Engineer: The nanobody covers a patch where a strand, loops and a helix meet on a dinitrogenase iron-molybdenum cofactor biosynthesis protein.

Target: MKKIAVSVDTDEGLKSPVSQHFGRCPYYVVVEVEADKIVANTVHKNPYAGSHQSGVMPEFIRSLGADVIISGGMGPRAIGFFQQLGIEPQTGVTGTVEEVVRRYIAGEAGGASPCGHSR

Starting nanobody: QVQLQESGGGLVQAGGSLRLSCAASGSTFTMFHVDWDRQAPGKQRELVATILLYGTTDYADSVKGRFTISRDNAKNTVYLQMNSLKPEDTAVYYCNAKFLKSGGDLEEYWGQGTQVTVSS

Folding the sequences together gives this model.
Amino acid sequence: MKKIAVSVDTDEGLKSPVSQHFGRCPYYVVVEVEADKIVANTVHKNPYAGSHQSGVMPEFIRSLGADVIISGGMGPRAIGFFQQLGIEPQTGVTGTVEEVVRRYIAGEAGGASPCGHSR
Amino acid sequence: QVQLQESGGGLVQAGGSLRLSCAASGSTFTMFHVDWDRQAPGKQRELVATILLYGTTDYADSVKGRFTISRDNAKNTVYLQMNSLKPEDTAVYYCNAKFLKSGGDLEEYWGQGTQVTVSS
């Protein structure tokens, strides 16, 4: 079982677009993955959307039980906090929660496609 | 029902020390985020110190080096050790705690406050 937190702009679960703001986004979706399949998701309001307090968002994500945090944008201080907490940061992505989580699963499993070099 | 009880306030001479306690009762939930705030007469409430569940602390510049926040999770209690007290530290000190509920949601509570008075 792996839990993946995703910063999002809406409360639409797997359909929510990934937010470009890891700490000021209105919601997080926690996606549960087992055997390379999405088995559950839950939506959480961000209780710190208006906060500037350093370290609070990484500790909150840790408290959700996340092993991975995915966001469109994340600064180097946040990345450092996540690494100290044992949470893998993934940033610079776009798409829906489902799309980004499936890409993460595929990359972790080493599921690279054969080279598309035609013959 | 969750209740926060502050204690340890009182009258002290400048240069002295006090230790405030904020004890939580009525809950088995973990205190995720605890702040000490203070409010002097005629002033806005200000954040003094913060402690988070996984070890992050922070302090207002006016108290840095003099005040230390700590926690004892077995007693569900947070402490504020206040050293080298100054008359400008005179205020009502409030404990604010956000508790981590099952399911990952936070629930916020405030204590009633404890008076700290520092005489010159």
């Amino acid at each position: 079982m792996k839990k993946i937190a995703v910063s999002v702009d809406t409360d639409e679960g797997l359909k929510s677009p990934v937010s470009q703001h890891f700490g000021r986004c209105p919601y997080y979706v926690v996606v549960e993955v087992e055997a390379d399949k999405i088995v559950a998701n839950t939506v959480h309001k961000n209780p710190y959307a208006g906060s500037h307090q350093s370290g609070v968002m990484p500790e909150f994500i840790r408290s959700l039980g996340a092993d991975v945090i995915i966001s469109g944008g994340m600064g180097p201080r946040a990345i450092g906090f996540f690494q100290q907490l044992g949470i893998e940061p993934q940033t610079g992505v776009t798409g829906t929660v489902e799309e980004v989580v499936r890409r993460y699963i595929a990359g972790e499993a080493g599921g690279a496609s054969p080279c598309g070099h035609s013959r | 029902q969750v209740q926060l009880q502050e204690s340890g306030g009182g009258l002290v001479q400048a240069g002295g020390s006090l230790r405030l306690s904020c004890a939580a009762s009525g809950s088995t939930f973990t205190m995720f985020h605890v702040d000490w705030d203070r409010q002097a007469p005629g002033k806005q409430r200000e954040l003094v110190a913060t402690i988070l569940l996984y070890g992050t602390t922070d302090y207002a510049d006016s108290v840095k080096g003099r005040f230390t926040i700590s926690r004892d999770n077995a007693k569900n209690t947070v402490y504020l050790q206040m050293n080298s007290l100054k008359p400008e530290d005179t205020a009502v000190y409030y404990c604010n705690a956000k508790f981590l509920k099952s399911g990952g949601d936070l629930e916020e509570y405030w204590g009633q406050g404890t008076q700290v008075t520092v005489s010159s």

What holds it there?

Analyst: Every structure and outcome here is a computed prediction, not an assay result. Numbering is sequential, not Kabat. The binder's CDR1 lies against target Tyr48 and the helix carrying Glu59, Phe60 and Ser63. CDR2 hydrogen-bonds to Glu59, and CDR3 reaches Pro47, Tyr48 and the helix.

Engineer: What does F32M+L52Y, in CDR1 and CDR2, do?

Analyst: The calculation strongly disfavors it, finding no reliable pose. Binder Phe32 sits against target Tyr48, Glu59, Phe60 and Ser63, and binder Leu52 against Val56 and Glu59. Methionine loses the flat ring and tyrosine adds bulk, so either could spoil the fit.

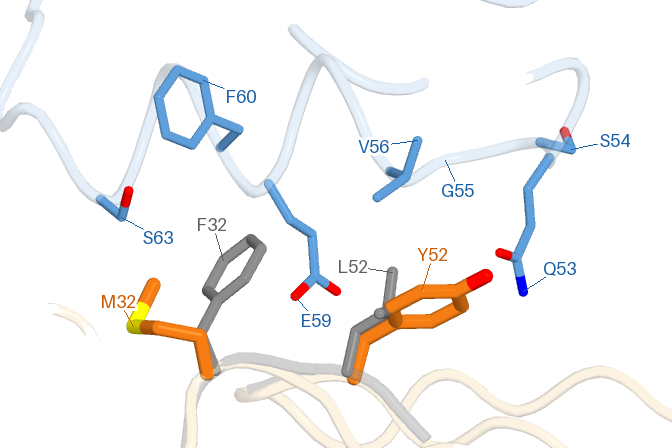
F32M+L52Y overlaid near target Val56, Glu59 and Phe60, with old side chains gray, new ones orange and target residues blue. Dashes in these pictures mark polar contacts in a single prediction; only those that persist from model to model count as bonds in the text.

Engineer: And D35E+G103R, in CDR1 and CDR3?

Analyst: Predicted affinity is higher, so this becomes the parent sequence. Binder Gly103 only grazes target His44, whereas Arg103 rests on Thr42 and makes a backbone-to-backbone hydrogen bond with Lys45. Binder Asp105 gains a salt bridge to Lys45, although Lys98 leaves target Tyr48 and Leu100 leaves Ser63. Binder Glu35 makes no steady contact, so anchoring CDR3 to the strand is the likelier explanation.

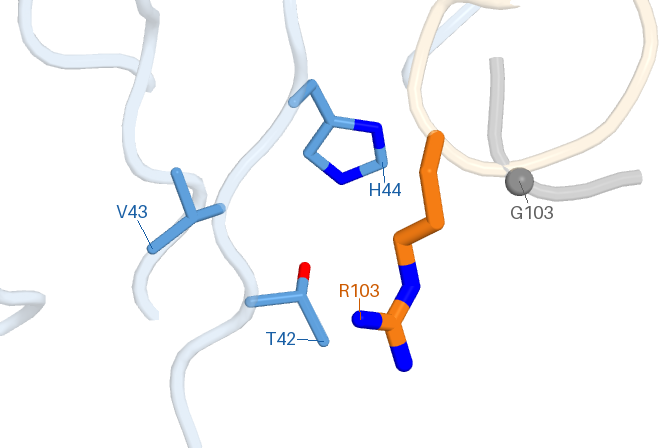
G103R beside target Thr42, Val43 and His44.

Engineer: What about L52P+T56N, both in CDR2?

Analyst: Predicted affinity is far lower, with no dependable pose. Proline may distort the loop where binder Leu52 meets target Val56. Asparagine may not reproduce binder Thr56's hydrogen bonding to target Glu59, which uses both backbone and hydroxyl.

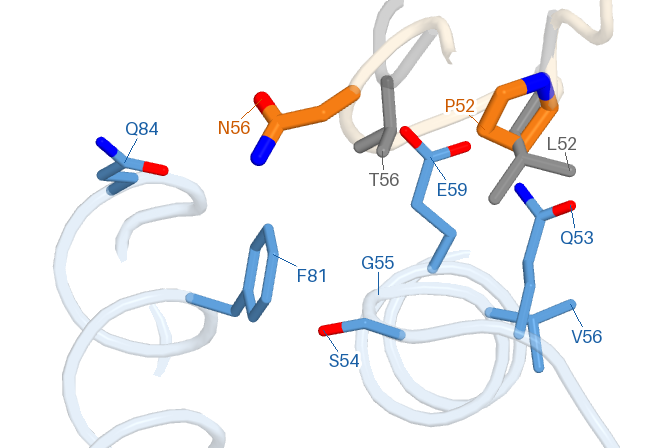
L52P+T56N overlaid near target Val56 and Glu59.

Engineer: How does L53I+T56E fare in that loop?

Analyst: It is heavily disfavored, and the pose shifts. Binder Ile53 touches target Glu59 without Leu53's backbone bond. Binder Glu56 gives up threonine's bonds to Glu59 for a salt bridge with target Arg77, perhaps because like charges repel. Other new contacts form, but binder Phe32 loses target Phe60 and Ser63.

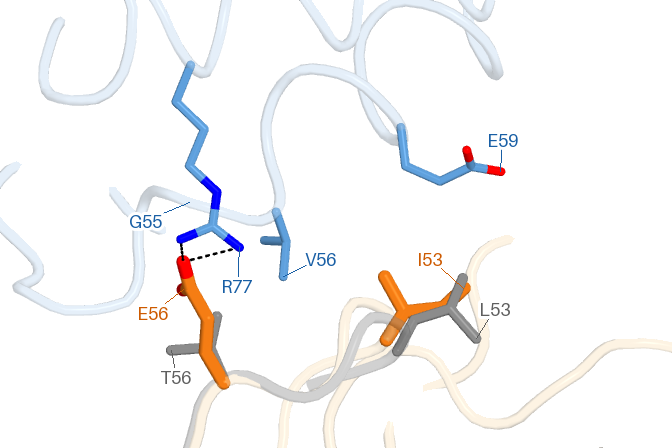
L53I+T56E with target Glu59 and Arg77.

Engineer: And Y54F+T56I, also in CDR2?

Analyst: Predicted affinity is lower. Binder Phe54 keeps tyrosine's contacts with target Glu59 and Arg62 but loses Ser63. Binder Ile56 keeps the backbone bond and settles against target Gly55, Glu59 and Phe81, yet has no hydroxyl for Glu59. The added packing apparently does not compensate.

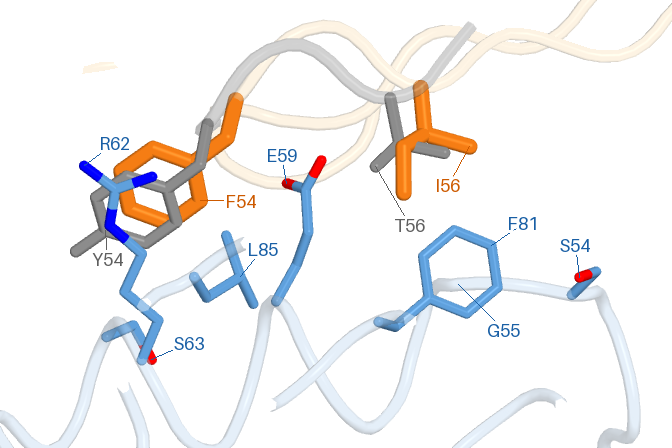
Y54F+T56I among target Glu59, Arg62, Ser63 and Phe81.

Engineer: What happens with F32L+H33R in CDR1?

Analyst: The calculation strongly disfavors the pair and cannot place it with confidence. Leucine may underfill binder Phe32's site, which in this parent includes target Val56. Arginine may be too long to copy binder His33's hydrogen bond and packing with target Tyr48.

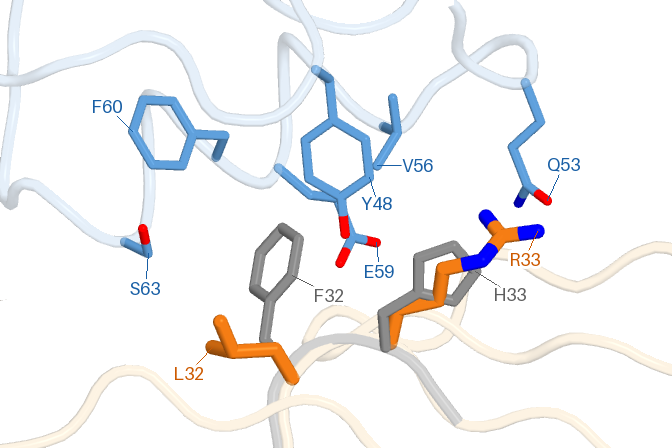
F32L+H33R overlaid near target Tyr48, Val56 and Phe60.

Engineer: And H33Q+E108D, in CDR1 and CDR3?

Analyst: This variant is favored and becomes the parent sequence. Binder Gln33 preserves histidine's contacts with target Tyr48 and adds a hydrogen bond to Gln53, as suits an amide that both donates and accepts. Binder residue 108 has no steady contact either way, though an indirect contribution is possible.

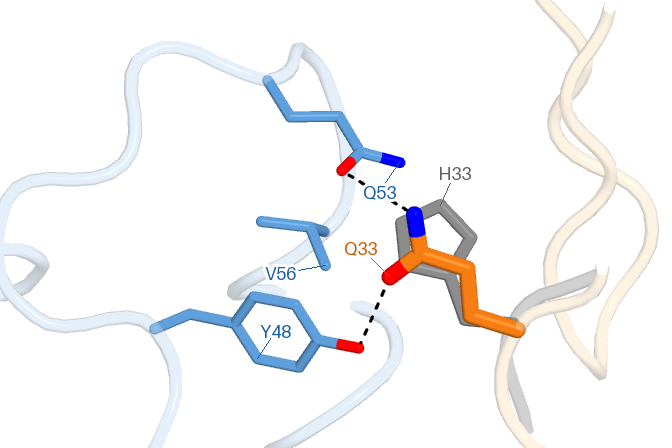
H33Q with target Tyr48, Gln53 and Val56.

Engineer: How about L52R+L53M in CDR2?

Analyst: Predicted affinity falls sharply, and no trustworthy pose emerges. Arginine puts a long, charged chain where binder Leu52 meets the nonpolar target Val56, a plausible mismatch. Binder Leu53 bonds to target Glu59 through its backbone, so methionine's effect is harder to read.

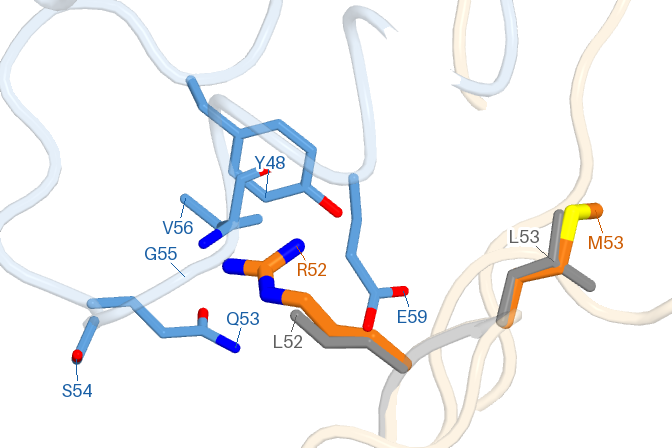
L52R+L53M overlaid near target Val56 and Glu59.

Engineer: What of F32Y+L100P, in CDR1 and CDR3?

Analyst: It is strongly disfavored, with the pose unresolved. Tyrosine adds a hydroxyl that binder Phe32's largely nonpolar site may not accommodate. Proline could bend CDR3 and remove binder Leu100's contact with target Phe60.

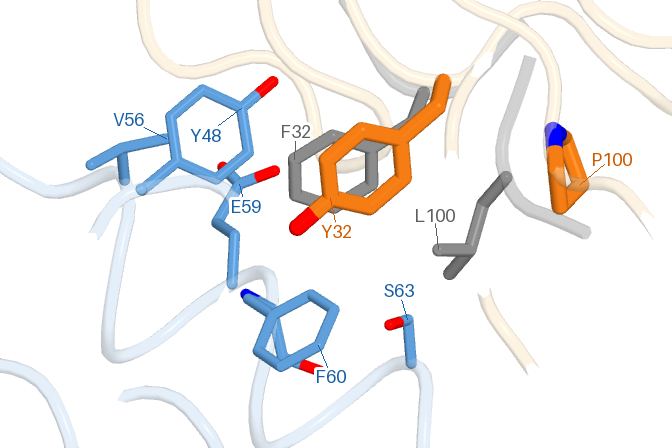
F32Y+L100P overlaid near target Tyr48, Phe60 and Ser63.

Engineer: And L53M+L106A, in CDR2 and CDR3?

Analyst: Predicted affinity is much lower, again without a credible pose. Alanine is probably too short to cover target Pro47 and Tyr48 as binder Leu106 does. Met53 might also disturb the backbone bond to target Glu59, and it appears in both this and another poor variant.

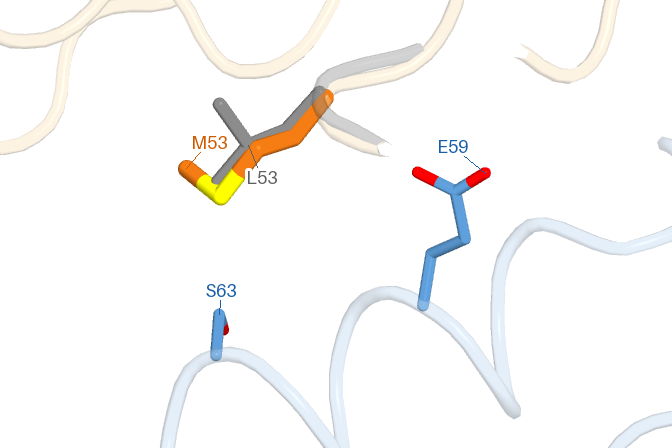
L53M overlaid near target Glu59 and Ser63.

Engineer: What does restoring two CDR3 residues, R103G+D108E, do?

Analyst: The calculation disfavors it by a wide margin and settles on no pose. Glycine removes the binder side chain lying on target Thr42 and may loosen the backbone pairing with Lys45. Contacts do not explain the size of the loss, since the starting design docks with both restored residues.

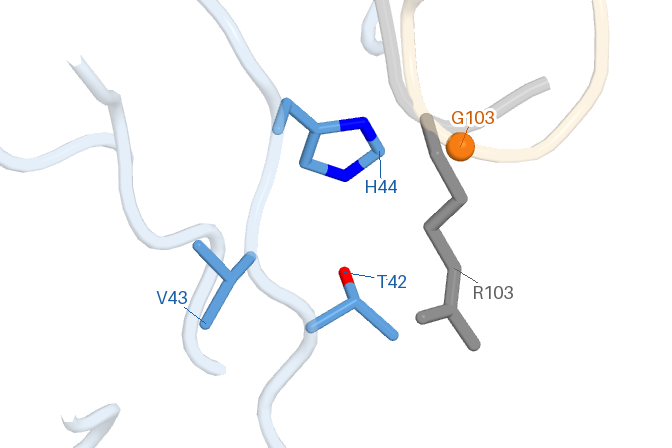
R103G beside target Thr42, Val43 and His44.

Engineer: How does T56K+D105Y, in CDR2 and CDR3, compare?

Analyst: Predicted affinity is far lower, and the placement is uncertain. Lysine might seem to suit target Glu59, but it lacks the short hydroxyl through which binder Thr56 bonds to it. Tyrosine removes the charge behind binder Asp105's salt bridge with target Lys45.

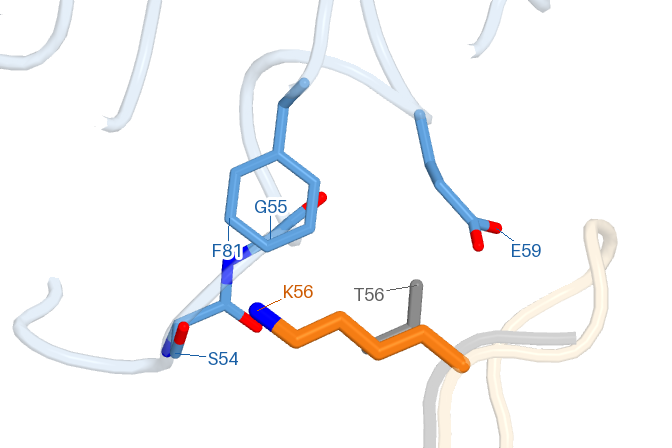
T56K overlaid near target Gly55, Glu59 and Phe81.

Engineer: And E35D+Y54F, in CDR1 and CDR2?

Analyst: The calculation favors it, making it the parent sequence. Binder residue 35 returns to aspartate, without steady contact, and Phe54 keeps tyrosine's contacts with target Glu59, Arg62 and Ser63. The contacts leave the gain unexplained. Still, the tyrosine hydroxyl looks dispensable, which points to T56I as the likelier cost in Y54F+T56I.

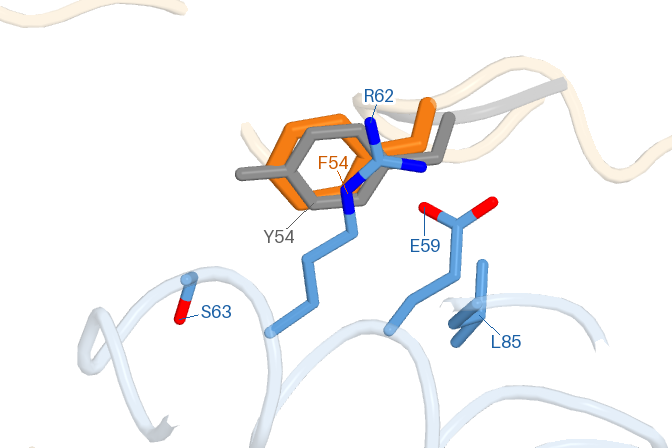
Y54F with target Glu59, Arg62 and Ser63.

Engineer: What about F54D+G55A in CDR2?

Analyst: This variant is heavily disfavored and has no convincing pose. Both binder positions make backbone bonds to target Glu59. Aspartate replaces the ring lying along the helix with a charge that may repel Glu59, while alanine may strain a turn that glycine allows.

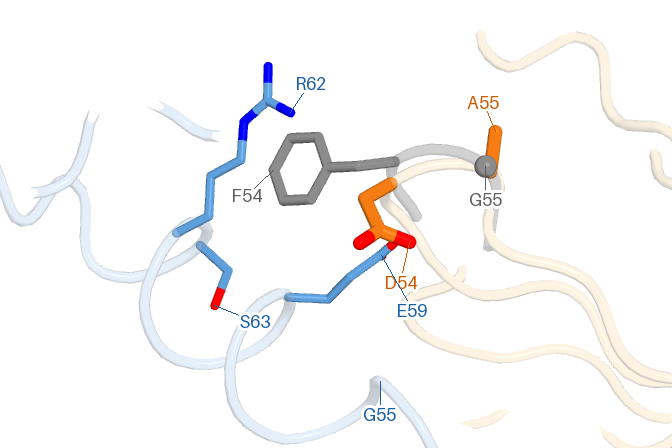
F54D+G55A overlaid near target Glu59, Arg62 and Ser63.

Engineer: And L100F+G104W in CDR3?

Analyst: Predicted affinity drops steeply, leaving no reliable pose. Binder Leu100 already touches target Phe60, and Gly104 skims His44, Lys45, Pro47 and Phe60. There is probably too little room for one or both of the larger rings.

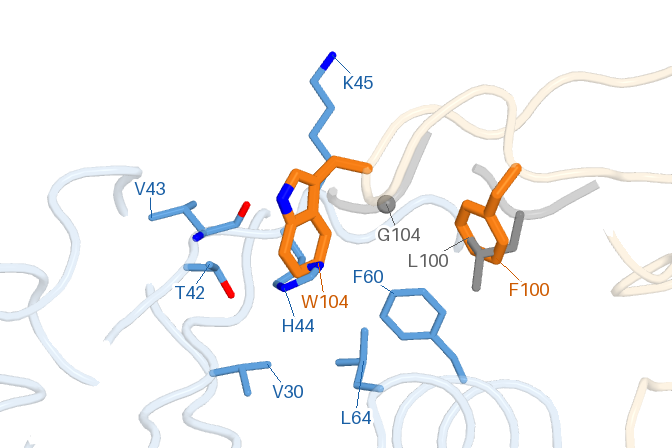
L100F+G104W overlaid near target His44, Lys45 and Phe60.

Engineer: How does Q33H+L106I, in CDR1 and CDR3, fare?

Analyst: It is strongly disfavored. Binder His33 bonds to and rests on target Tyr48 but loses glutamine's bond to Gln53. Binder Ile106 touches target Pro47 and Tyr48 just as leucine does. The lost bond fits the earlier H33Q result, though isoleucine's different branching could also matter.

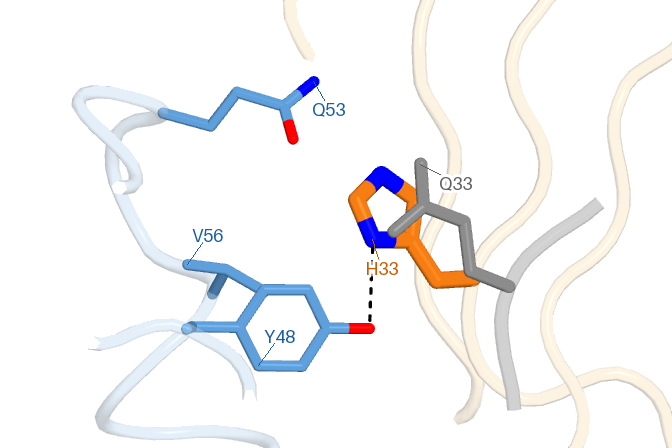
Q33H with target Tyr48, Gln53 and Val56.

Engineer: Which design comes out best overall?

Analyst: The current parent sequence, which carries H33Q+Y54F+G103R+E108D. Its predicted affinity is far higher than the starting design's, and its modelled interface is confident.

Final nanobody: QVQLQESGGGLVQAGGSLRLSCAASGSTFTMFQVDWDRQAPGKQRELVATILLFGTTDYADSVKGRFTISRDNAKNTVYLQMNSLKPEDTAVYYCNAKFLKSRGDLEDYWGQGTQVTVSS

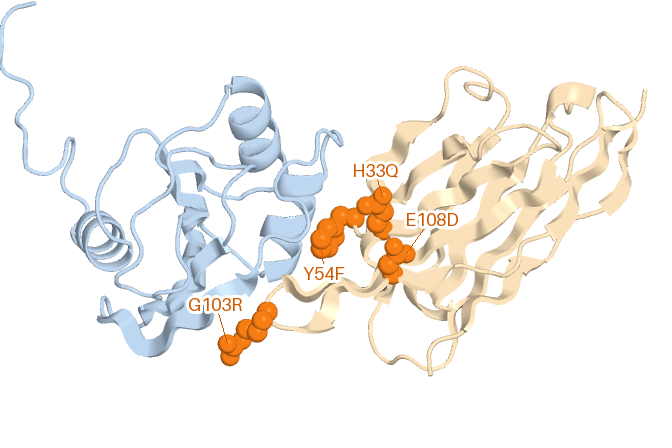
The final complex, with the target pale blue, the binder pale orange and side chains that differ from the start as orange spheres.

Engineer: What does this target want from a binder?

Analyst: The changes come in pairs, so individual preferences are inferences. The predictions favor a CDR2 whose backbone, from residues 53 to 56, wraps target Glu59, with leucines at 52 and 53, an aromatic ring at 54, glycine at 55 and threonine's hydroxyl at 56.

In CDR1 they favor Phe32 between target Tyr48 and the helix, and Gln33 bridging target Tyr48 and Gln53. In CDR3 they favor Arg103 along the target strand, Asp105 opposite target Lys45, Leu100 on target Phe60, and Leu106 over target Pro47 and Tyr48.

They argue against prolines at binder positions 52 and 100, new charges in CDR2, bulky rings at 100 and 104, and resizing the hydrophobic side chains at 32, 52 and 106.